Student: The target is an antibiotic biosynthesis monooxygenase from Gammaproteobacteria: MAIGIIARLKIKEGMNEEFEGIFLKLQAAVAEKEPGNNFYALHKSADDPQTYVVLEQYSDEDALKAHGGSDHFRSLGREMGKCMDGGPQLEQMQAV

The starting antibody Fv is: VH: EVQLVESGGGLVQPGGSLRLSCAASGYEEEDKEIHWVRQAPGKGLEWVGYNSVEDDYSNYNEKFKGRFTISSDKSKNTAYLQMNSLRAEDTAVYYCSRDWSDGWFDYWGQGTLVTVSS VL: DIQMTQSPSSLSASVGDRVTITCRASQAIFFFRAWYQQKPGKAPKLLIYSMTKELTGVPSRFSGSGSGTDFTLTISSLQPEDFATYYCQEDGFDTITFGQGTKVEIK

The predicted pose of the binder on its target:
């Protein structure tokens, strides 16, 4: 059963462009290296320029664990973390 | 073969300052991040903060912001924890741990004891 | 702003028992989850990383599992050398959080 993830991120003032650049690298690596990822998409809030949401879906729990344990996610995630104001808010759900 | 050695611990009075050092040796990949973790006597592990060696970026547990500074010196393969305005509750063993390519704390020093007491 | 609750805070068990220690995060968290063993007077030792992966040299009786906000360390058959304090860890990208620890005592 497919697993959906919402990741809500707050970005430090002045770091939006840097964050988006890092995310594009991560998105490319996910597309190249994670056959179990169905989509991985960054969205910017219309109401708050410092708030972003990543929408993600994985084919099963093993695919999600492969994402979370990947070198590209940890490395680029750490770089994104330097741009973030606090930790991400995550919500996991099942696809219908 | 990778070794981390903390030094600089000791007895210091409240309000004092102390600088801890973490020297690395071995023939492994260059360290990417240097973390400090402390443990008060009889208590659990508490993350202090880290320094990213490549870009000299640091972040800290909110509890220590403003009093503690973490830095590194690539030329000496050494990391530092500068502690200011020390309090009795800062009494702990301070460990350094280095995060490199596999991203986990699999290298720890032996710890250095800091005692803050009159 | 992730908070970690580790349970139980301590336990006593007999050699051969199956032991389970649980960490619960205040919200769904990333999958950079690890377990550490610490014996008195020693630095912590990494047992399980990335939730389920064991380091070389870690006995096979140690295993990790979990999903969502909960993750566990299981010792399938407790040995006398396993008395220690165990810590879970979460990596929140730019921050690290440890659980408060679980002391395992052998009866």
């Amino acid at each position: 059963m497919a697993i959906g993830i919402i990741a809500r991120l707050k970005i430090k003032e002045g770091m939006n462009e840097e964050f988006e650049g890092i995310f594009l690298k991560l998105q490319a690596a996910v597309a190249e290296k994670e056959p179990g990822n169905n989509f991985y998409a960054l969205h910017k809030s219309a109401d708050d320029p410092q708030t972003y949401v990543v929408l993600e879906q994985y084919s099963d729990e093993d695919a999600l664990k492969a994402h979370g344990g990947s070198d590209h996610f940890r490395s680029l995630g750490r770089e994104m973390g330097k741009c973030m104001d606090g930790g991400p808010q995550l919500e996991q759900m099942q696809a219908v | 073969e990778v070794q981390l050695v903390e030094s600089g611990g000791g007895l210091v009075q409240p309000g004092g300052s102390l600088r801890l050092s973490c020297a690395a040796s071995g023939y492994e990949e260059e360290d990417k991040e240097i973390h400090w973790v402390r443990q008060a006597p009889g208590k659990g592990l508490e993350w202090v903060g880290y320094n990213s060696v490549e870009d000299d970026y640091s972040n800290y547990n909110e509890k220590f912001k403003g009093r503690f500074t973490i830095s590194s010196d690539k030329s000496k393969n050494t990391a530092y924890l500068q502690m200011n305005s020390l309090r009795a509750e800062d009494t702990a063993v301070y460990y350094c741990s280095r995060d490199w390519s596999d991203g986990w704390f699999d290298y720890w020093g032996q710890g250095t004891l800091v005692t803050v007491s009159s | 702003d992730i908070q970690m609750t580790q349970s139980p805070s301590s336990l006593s068990a007999s050699v051969g028992d199956r032991v389970t220690i649980t960490c619960r995060a205040s919200q769904a968290i990333f999958f950079f989850r690890a377990w550490y063993q610490q014996k008195p007077g020693k630095a912590p030792k990494l047992l399980i990383y990335s939730m389920t992966k064991e380091l070389t040299g870690v006995p096979s009786r140690f295993s990790g599992s979990g999903s969502g906000t909960d993750f566990t360390l299981t010792i399938s058959s407790l040995q006398p050398e396993d008395f220690a304090t165990y810590y879970c860890q979460e990596d929140g990208f730019d921050t690290i959080t440890f659980g408060q620890g679980t002391k395992v005592e052998i009866k």

Where do they meet?

Tutor: Mostly along a helical stretch of the target. H: and L: mark the antibody's heavy and light chains, each numbered sequentially; target residues have no prefix. Acidic side chains, including H:E33, H:D55 and L:D91, face R74, R78 and K82, while L:F30, L:F32 and L:F93 gather around F73. All structures and binding outcomes here are computer predictions, not measurements.

Student: What happens with H:W104L + L:F30T + L:F32H?

Tutor: Predicted affinity is about the same, so the starting design remains the incumbent. H:L104 lacks the tryptophan's contact with R74, and both light-chain positions largely give up F73. New hydrogen bonds, from L:H32 to the S70 backbone and L:Q27 to the L90 backbone, may compensate.

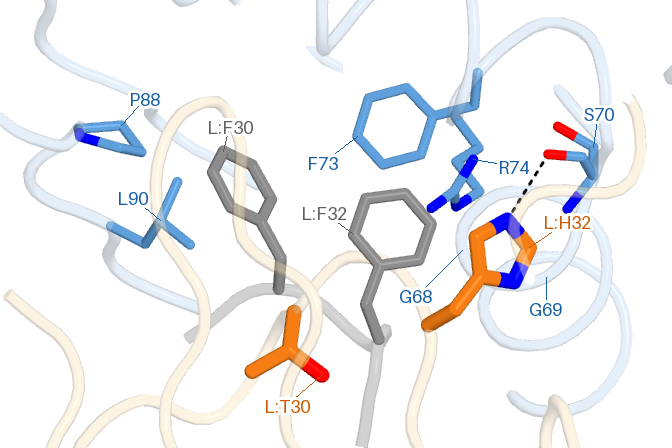
L:F30T and L:F32H near F73, R74 and L90, with old side chains gray, new ones orange and target residues blue. These views use one predicted model apiece and draw its polar contacts as dashes; some don't hold up in repeat predictions, and the text doesn't count them.

Student: And H:S52D + L:K53T?

Tutor: This mutant comes out ahead in the prediction and becomes the incumbent. In CDR-H2, the serine's hydrogen bond to K82 becomes a salt bridge, while L:T53 drops a faint contact with G69. Pairing an acid with the lysine plausibly outweighs the loss of H:D99's bridge to R78, though neither substitution is tested alone.

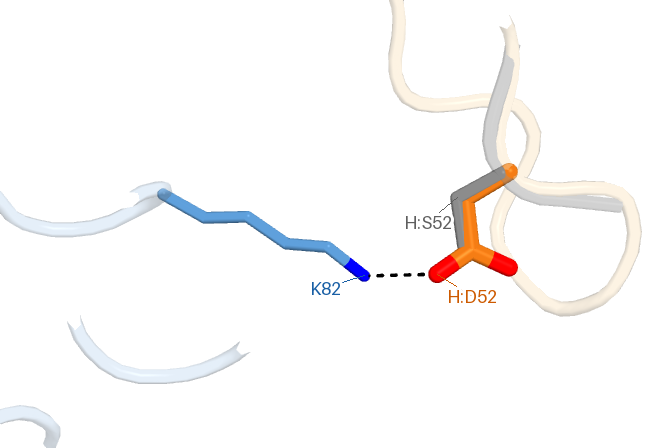
H:S52D beside K82.

Student: What about L:F32Q + L:M51A + L:D94G?

Tutor: The prediction hardly moves, and the incumbent stays. L:Q32 trades the ring's contact with F73 for hydrogen bonds to R74 and the G68 backbone. The other substitutions give up contacts with K65 and G81. Polar bonds at L:32 may offset some lost packing.

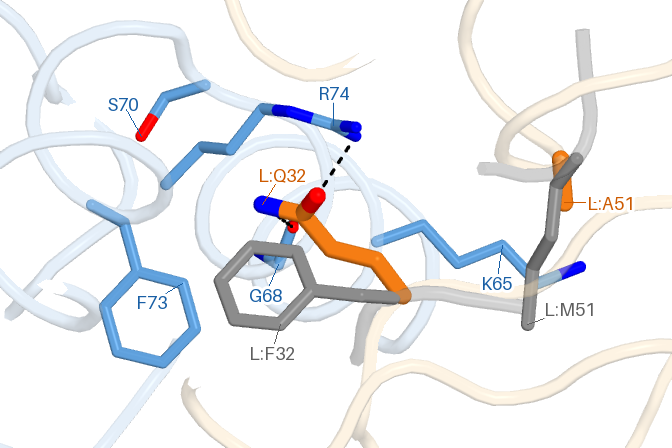
L:F32Q and L:M51A near K65, G68, F73 and R74.

Student: How does L:Q27Y + L:T95W fare?

Tutor: It is expected to hurt. L:W95 reaches G86 and G87, which the threonine does not, but in CDR-L1 the tyrosine rests against Q89 without the glutamine's hydrogen bond to the P88 backbone. That bond may matter more than the added surface.

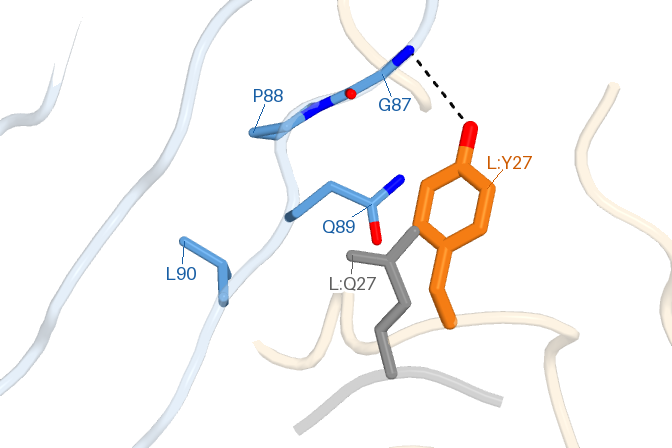
L:Q27Y beside P88, Q89 and L90.

Student: Suppose we take H:Y57S + L:F32N + L:D94G.

Tutor: Predicted affinity is much lower. The smaller side chains only graze K82, R74 and G81, respectively, and L:32 leaves F73. The antibody shifts, gaining polar links to K12 and D85 but loosening its packing around R78 and K82. Trimming all these supports together may be too much.

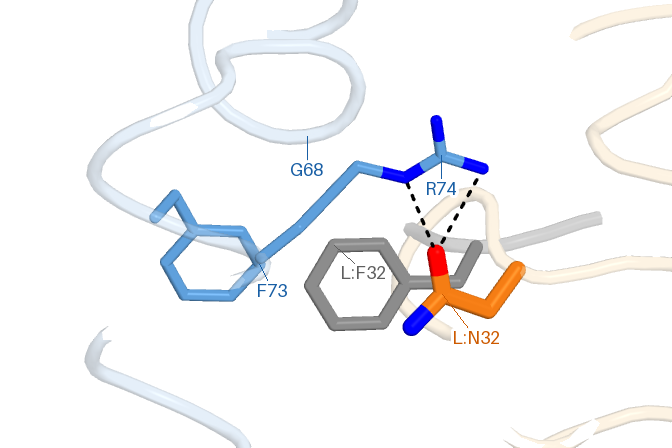
L:F32N near G68, F73 and R74.

Student: What does L:I29F + L:I96Y do?

Tutor: It comes out behind in the prediction, although L:Y96 gains a hydrogen bond and packing with R78. L:F29 skims L90 just as the isoleucine does, and both L:Q27 and L:F93 lose hold of P88. Perhaps the added bulk displaces these neighbors.

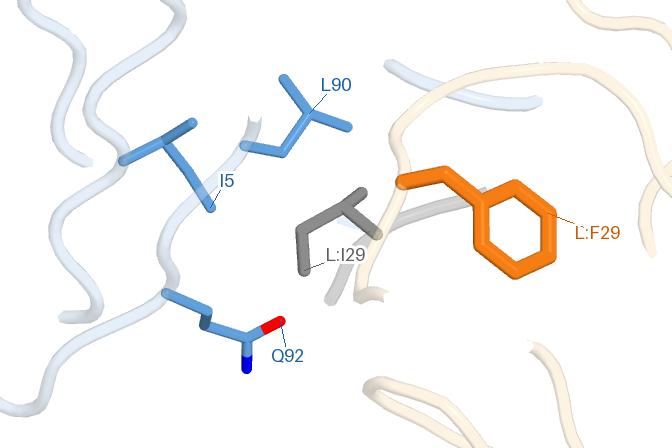
L:I29F near I5, L90 and Q92.

Student: And adding hydroxyls, with L:F32Y + L:F93Y?

Tutor: Predicted affinity is lower. L:Y32 keeps R74, and L:Y93 keeps G77, M84 and P88, but both lose F73. H:G103's backbone bond to R74 also goes. The nonpolar surface around F73 probably suits the plain rings better.

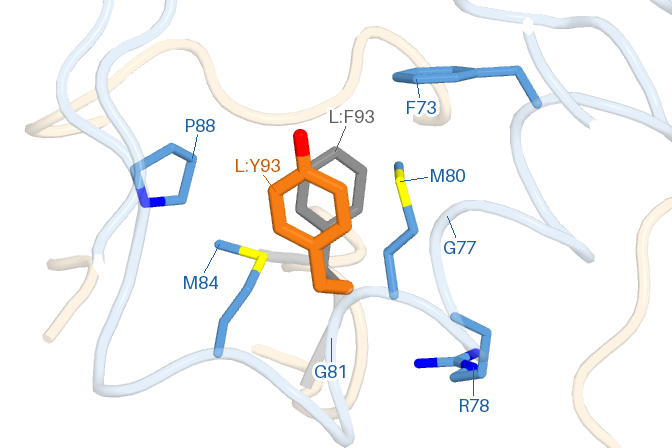
L:F93Y among F73, G77, M84 and P88.

Student: What about H:Y57S + L:F93Y?

Tutor: That is expected to hurt badly. The substitutions remove the ring lying against K82 and add a polar group to the one beside F73 and M84. The antibody cannot be placed reliably, so there are no new contacts to interpret.

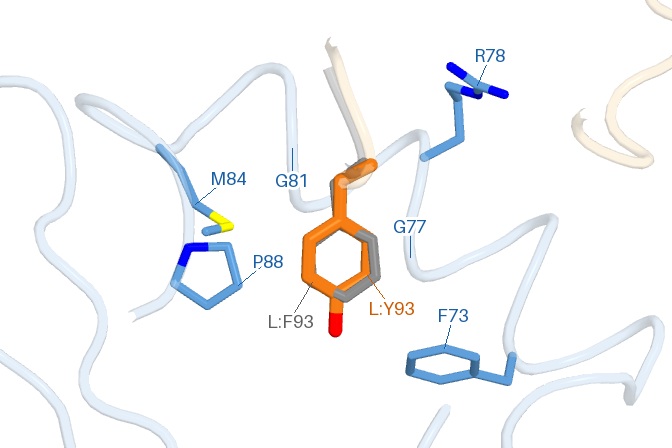
L:F93Y, with F73, G77, M84 and P88 drawn.

Student: And H:Y57S + L:F32H?

Tutor: It falls far behind in the prediction, again without a trustworthy binding position. Ring contacts with K82 and with F73 and R74 are altered together. H:Y57S is common to the large drops so far, but it always has company, so its own share is uncertain.

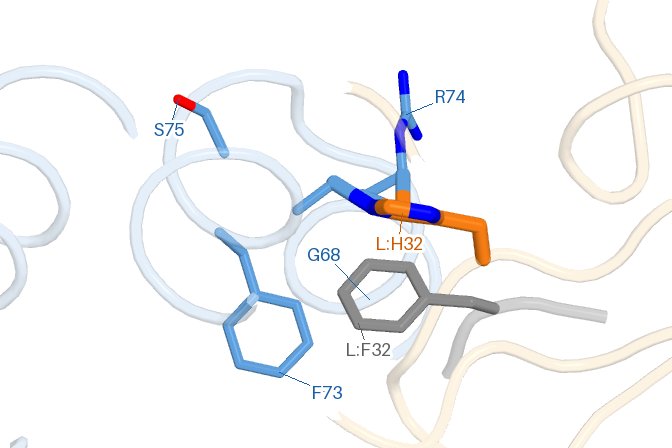
L:F32H, with G68, F73 and R74 drawn.

Student: How about H:Y50F + H:D99L + H:G103N + L:I29V?

Tutor: Predicted affinity is lower, and the antibody sits differently. H:F50 now leans on R78, but L:V29 slips away from L90. In CDR-H3, H:D99's salt bridge and H:G103's backbone bond, both to R74 in the incumbent, disappear. Removing the arginine's polar partners is a plausible cost.

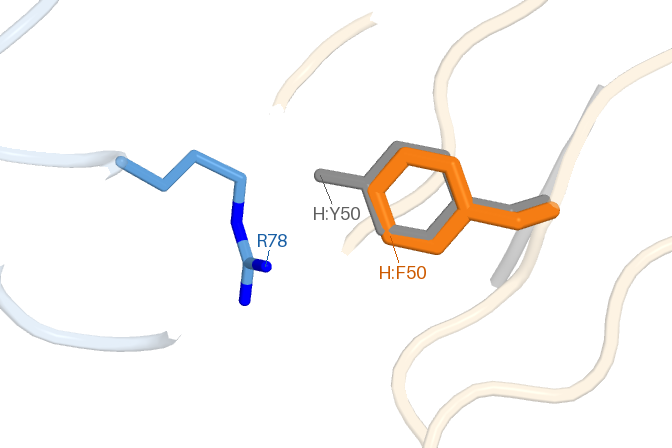
H:Y50F beside R78, with the old binder laid onto the new pose.

Student: What comes of H:E33S + H:Y57F + H:D99R + L:F31L?

Tutor: Predicted affinity is far lower, and no dependable arrangement emerges. The acids paired with R78 and R74 both go, one replaced by a positive charge that could repel them. The tyrosine by K82 loses its hydroxyl, and the ring against L64, H67, G68 and F73 becomes leucine. Charge is a likely culprit, but cannot be separated from the rest.

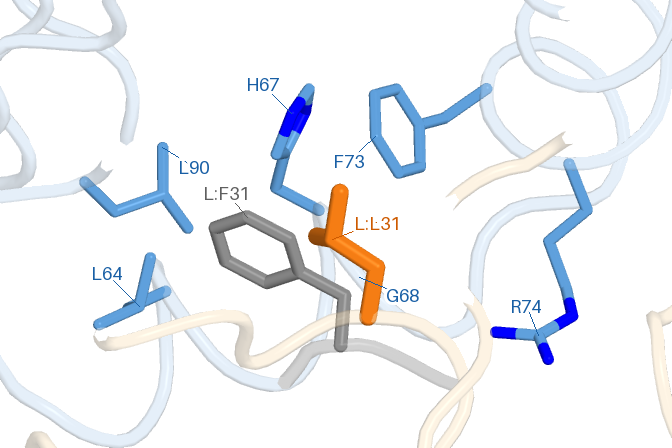
L:F31L, with L64, H67, G68 and F73 drawn.

Student: And H:F105L + L:I29L + L:D94L?

Tutor: These are expected to hurt. H:105 stays clear of the target, L:L94 meets G81 as the aspartate does, and L:L29 fits closer to L90. However, L:Q27 loses its bond to P88 and L:F31 leaves F73, so disturbance of CDR-L1 may be responsible.

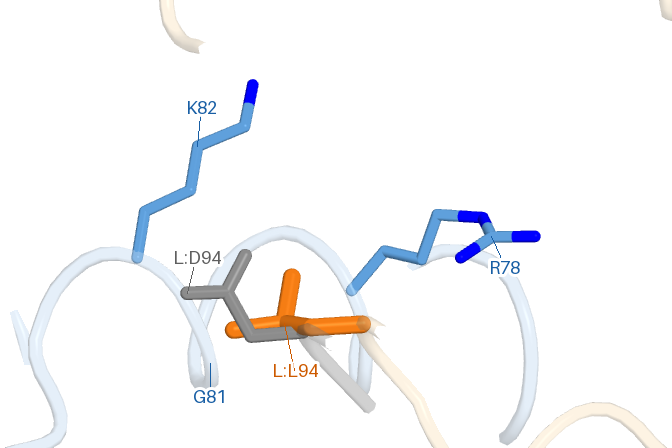
L:D94L near R78, G81 and K82.

Student: What about H:S101D + L:D94G + L:T95F?

Tutor: Predicted affinity is higher, making this the incumbent. In CDR-L3, L:F95 lies over G86 and G87, where glycines leave backbone exposed for a flat ring. L:G94 gives up G81, and L:F93 loses its backbone bond to R78, but L:Q27 and L:F31 gain packing with Q89 and L90. H:D101 has no lasting contact, though its charge may suit this basic site. Tryptophan covers the same glycines in a mutant that falls behind, so the ring alone cannot take the credit.

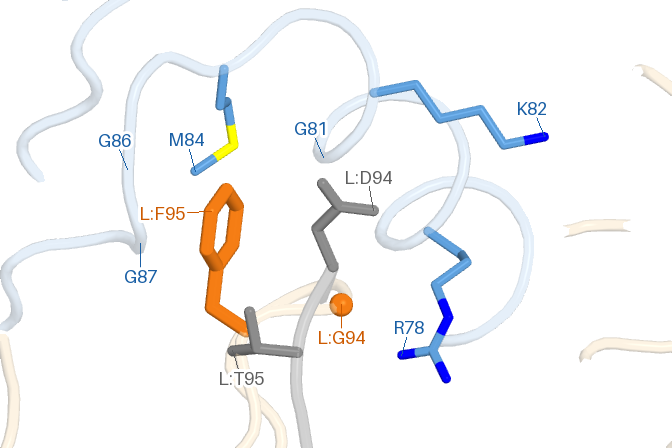
L:T95F and L:D94G near G81, M84, G86 and G87.

Student: How does H:W104Y + L:Q27F + L:F95H compare?

Tutor: It comes out far behind in the prediction. H:Y104 loses only a slight touch on R74, and L:H95 still covers the glycines, though with a more polar ring. L:F27 keeps Q89 but cannot make the glutamine's hydrogen bonds to the P88 and L90 backbone. Together with L:Q27Y, this suggests those bonds matter.

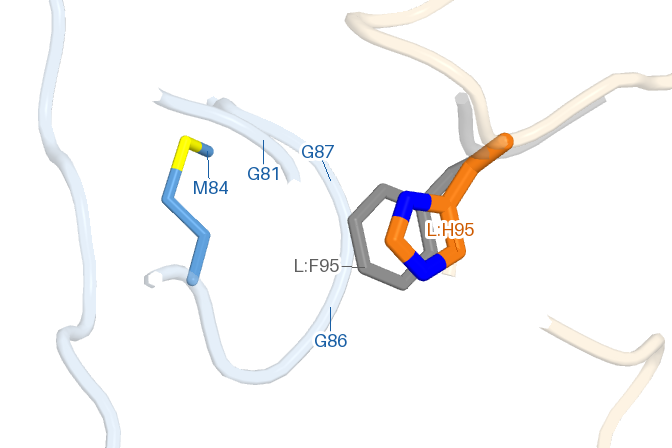
L:F95H near M84, G86 and G87.

Student: And H:E33A + H:Y57S + H:G103L + L:F30P?

Tutor: This combination is expected to help, and it becomes the incumbent. H:L103 rests along R74 in place of the glycine's backbone bond. L:P30 keeps I5, L64 and L90 while releasing H67 and F73. H:A33 and L:D91 lose salt bridges to R78. H:S57 gives up the tyrosine's bond to K12 and most of its contact with K82, but H:S58 and H:N59 now hydrogen-bond to K12, and H:N59 also to the G81 backbone. Those bonds may compensate; evidently the effect of H:Y57S depends on its surroundings.

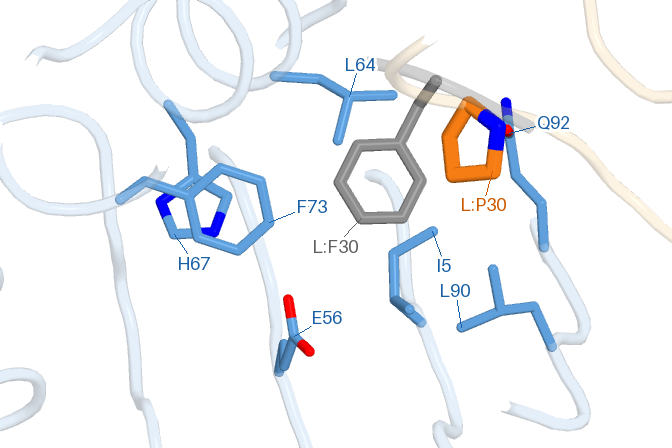
L:F30P near I5, L64 and L90.

Student: Which design is best overall?

Tutor: That one, with predicted affinity far above the start and a confidently modelled interface. It carries H:E33A + H:S52D + H:Y57S + H:S101D + H:G103L + L:F30P + L:K53T + L:D94G + L:T95F.

Its sequence is: VH: EVQLVESGGGLVQPGGSLRLSCAASGYEEEDKAIHWVRQAPGKGLEWVGYNDVEDDSSNYNEKFKGRFTISSDKSKNTAYLQMNSLRAEDTAVYYCSRDWDDLWFDYWGQGTLVTVSS VL: DIQMTQSPSSLSASVGDRVTITCRASQAIPFFRAWYQQKPGKAPKLLIYSMTTELTGVPSRFSGSGSGTDFTLTISSLQPEDFATYYCQEDGFGFITFGQGTKVEIK

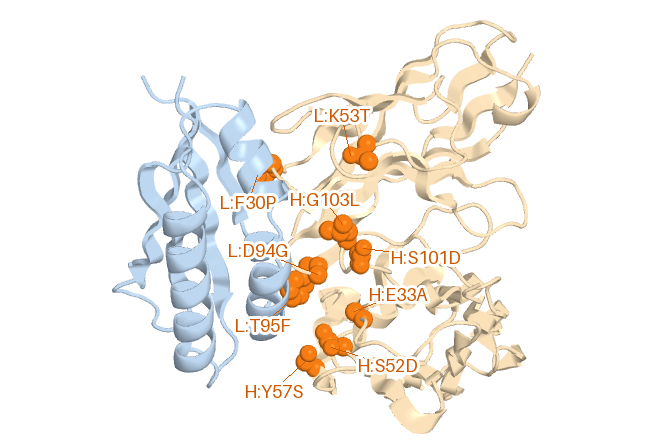
The whole final complex, with the target pale blue, the binder pale orange and side chains that differ from the start as orange spheres.

Student: So what does this target want?

Tutor: The predictions favor acids facing its basic residues: H:D52 and H:D55 at K82, and H:D99 and H:D102 at R78. They favor nonpolar cover nearby, with L:F31, L:F32 and L:F93 around F73, L:P30 against I5, L64 and L90, L:F95 over M84, G86 and G87, and H:L103 along R74. At the edges, they favor hydrogen bonding, from L:Q27 to the P88 and L90 backbone and from H:S58 and H:N59 to K12.

They disfavor aromatics at L:27, tyrosines at L:32 and L:93 together, and replacing the acid at H:99. Changes at L:29 appear only in mutants that fall behind, and shrinking H:57 looks risky unless the rest of the interface compensates. Since every mutant combines substitutions, these preferences remain inferences.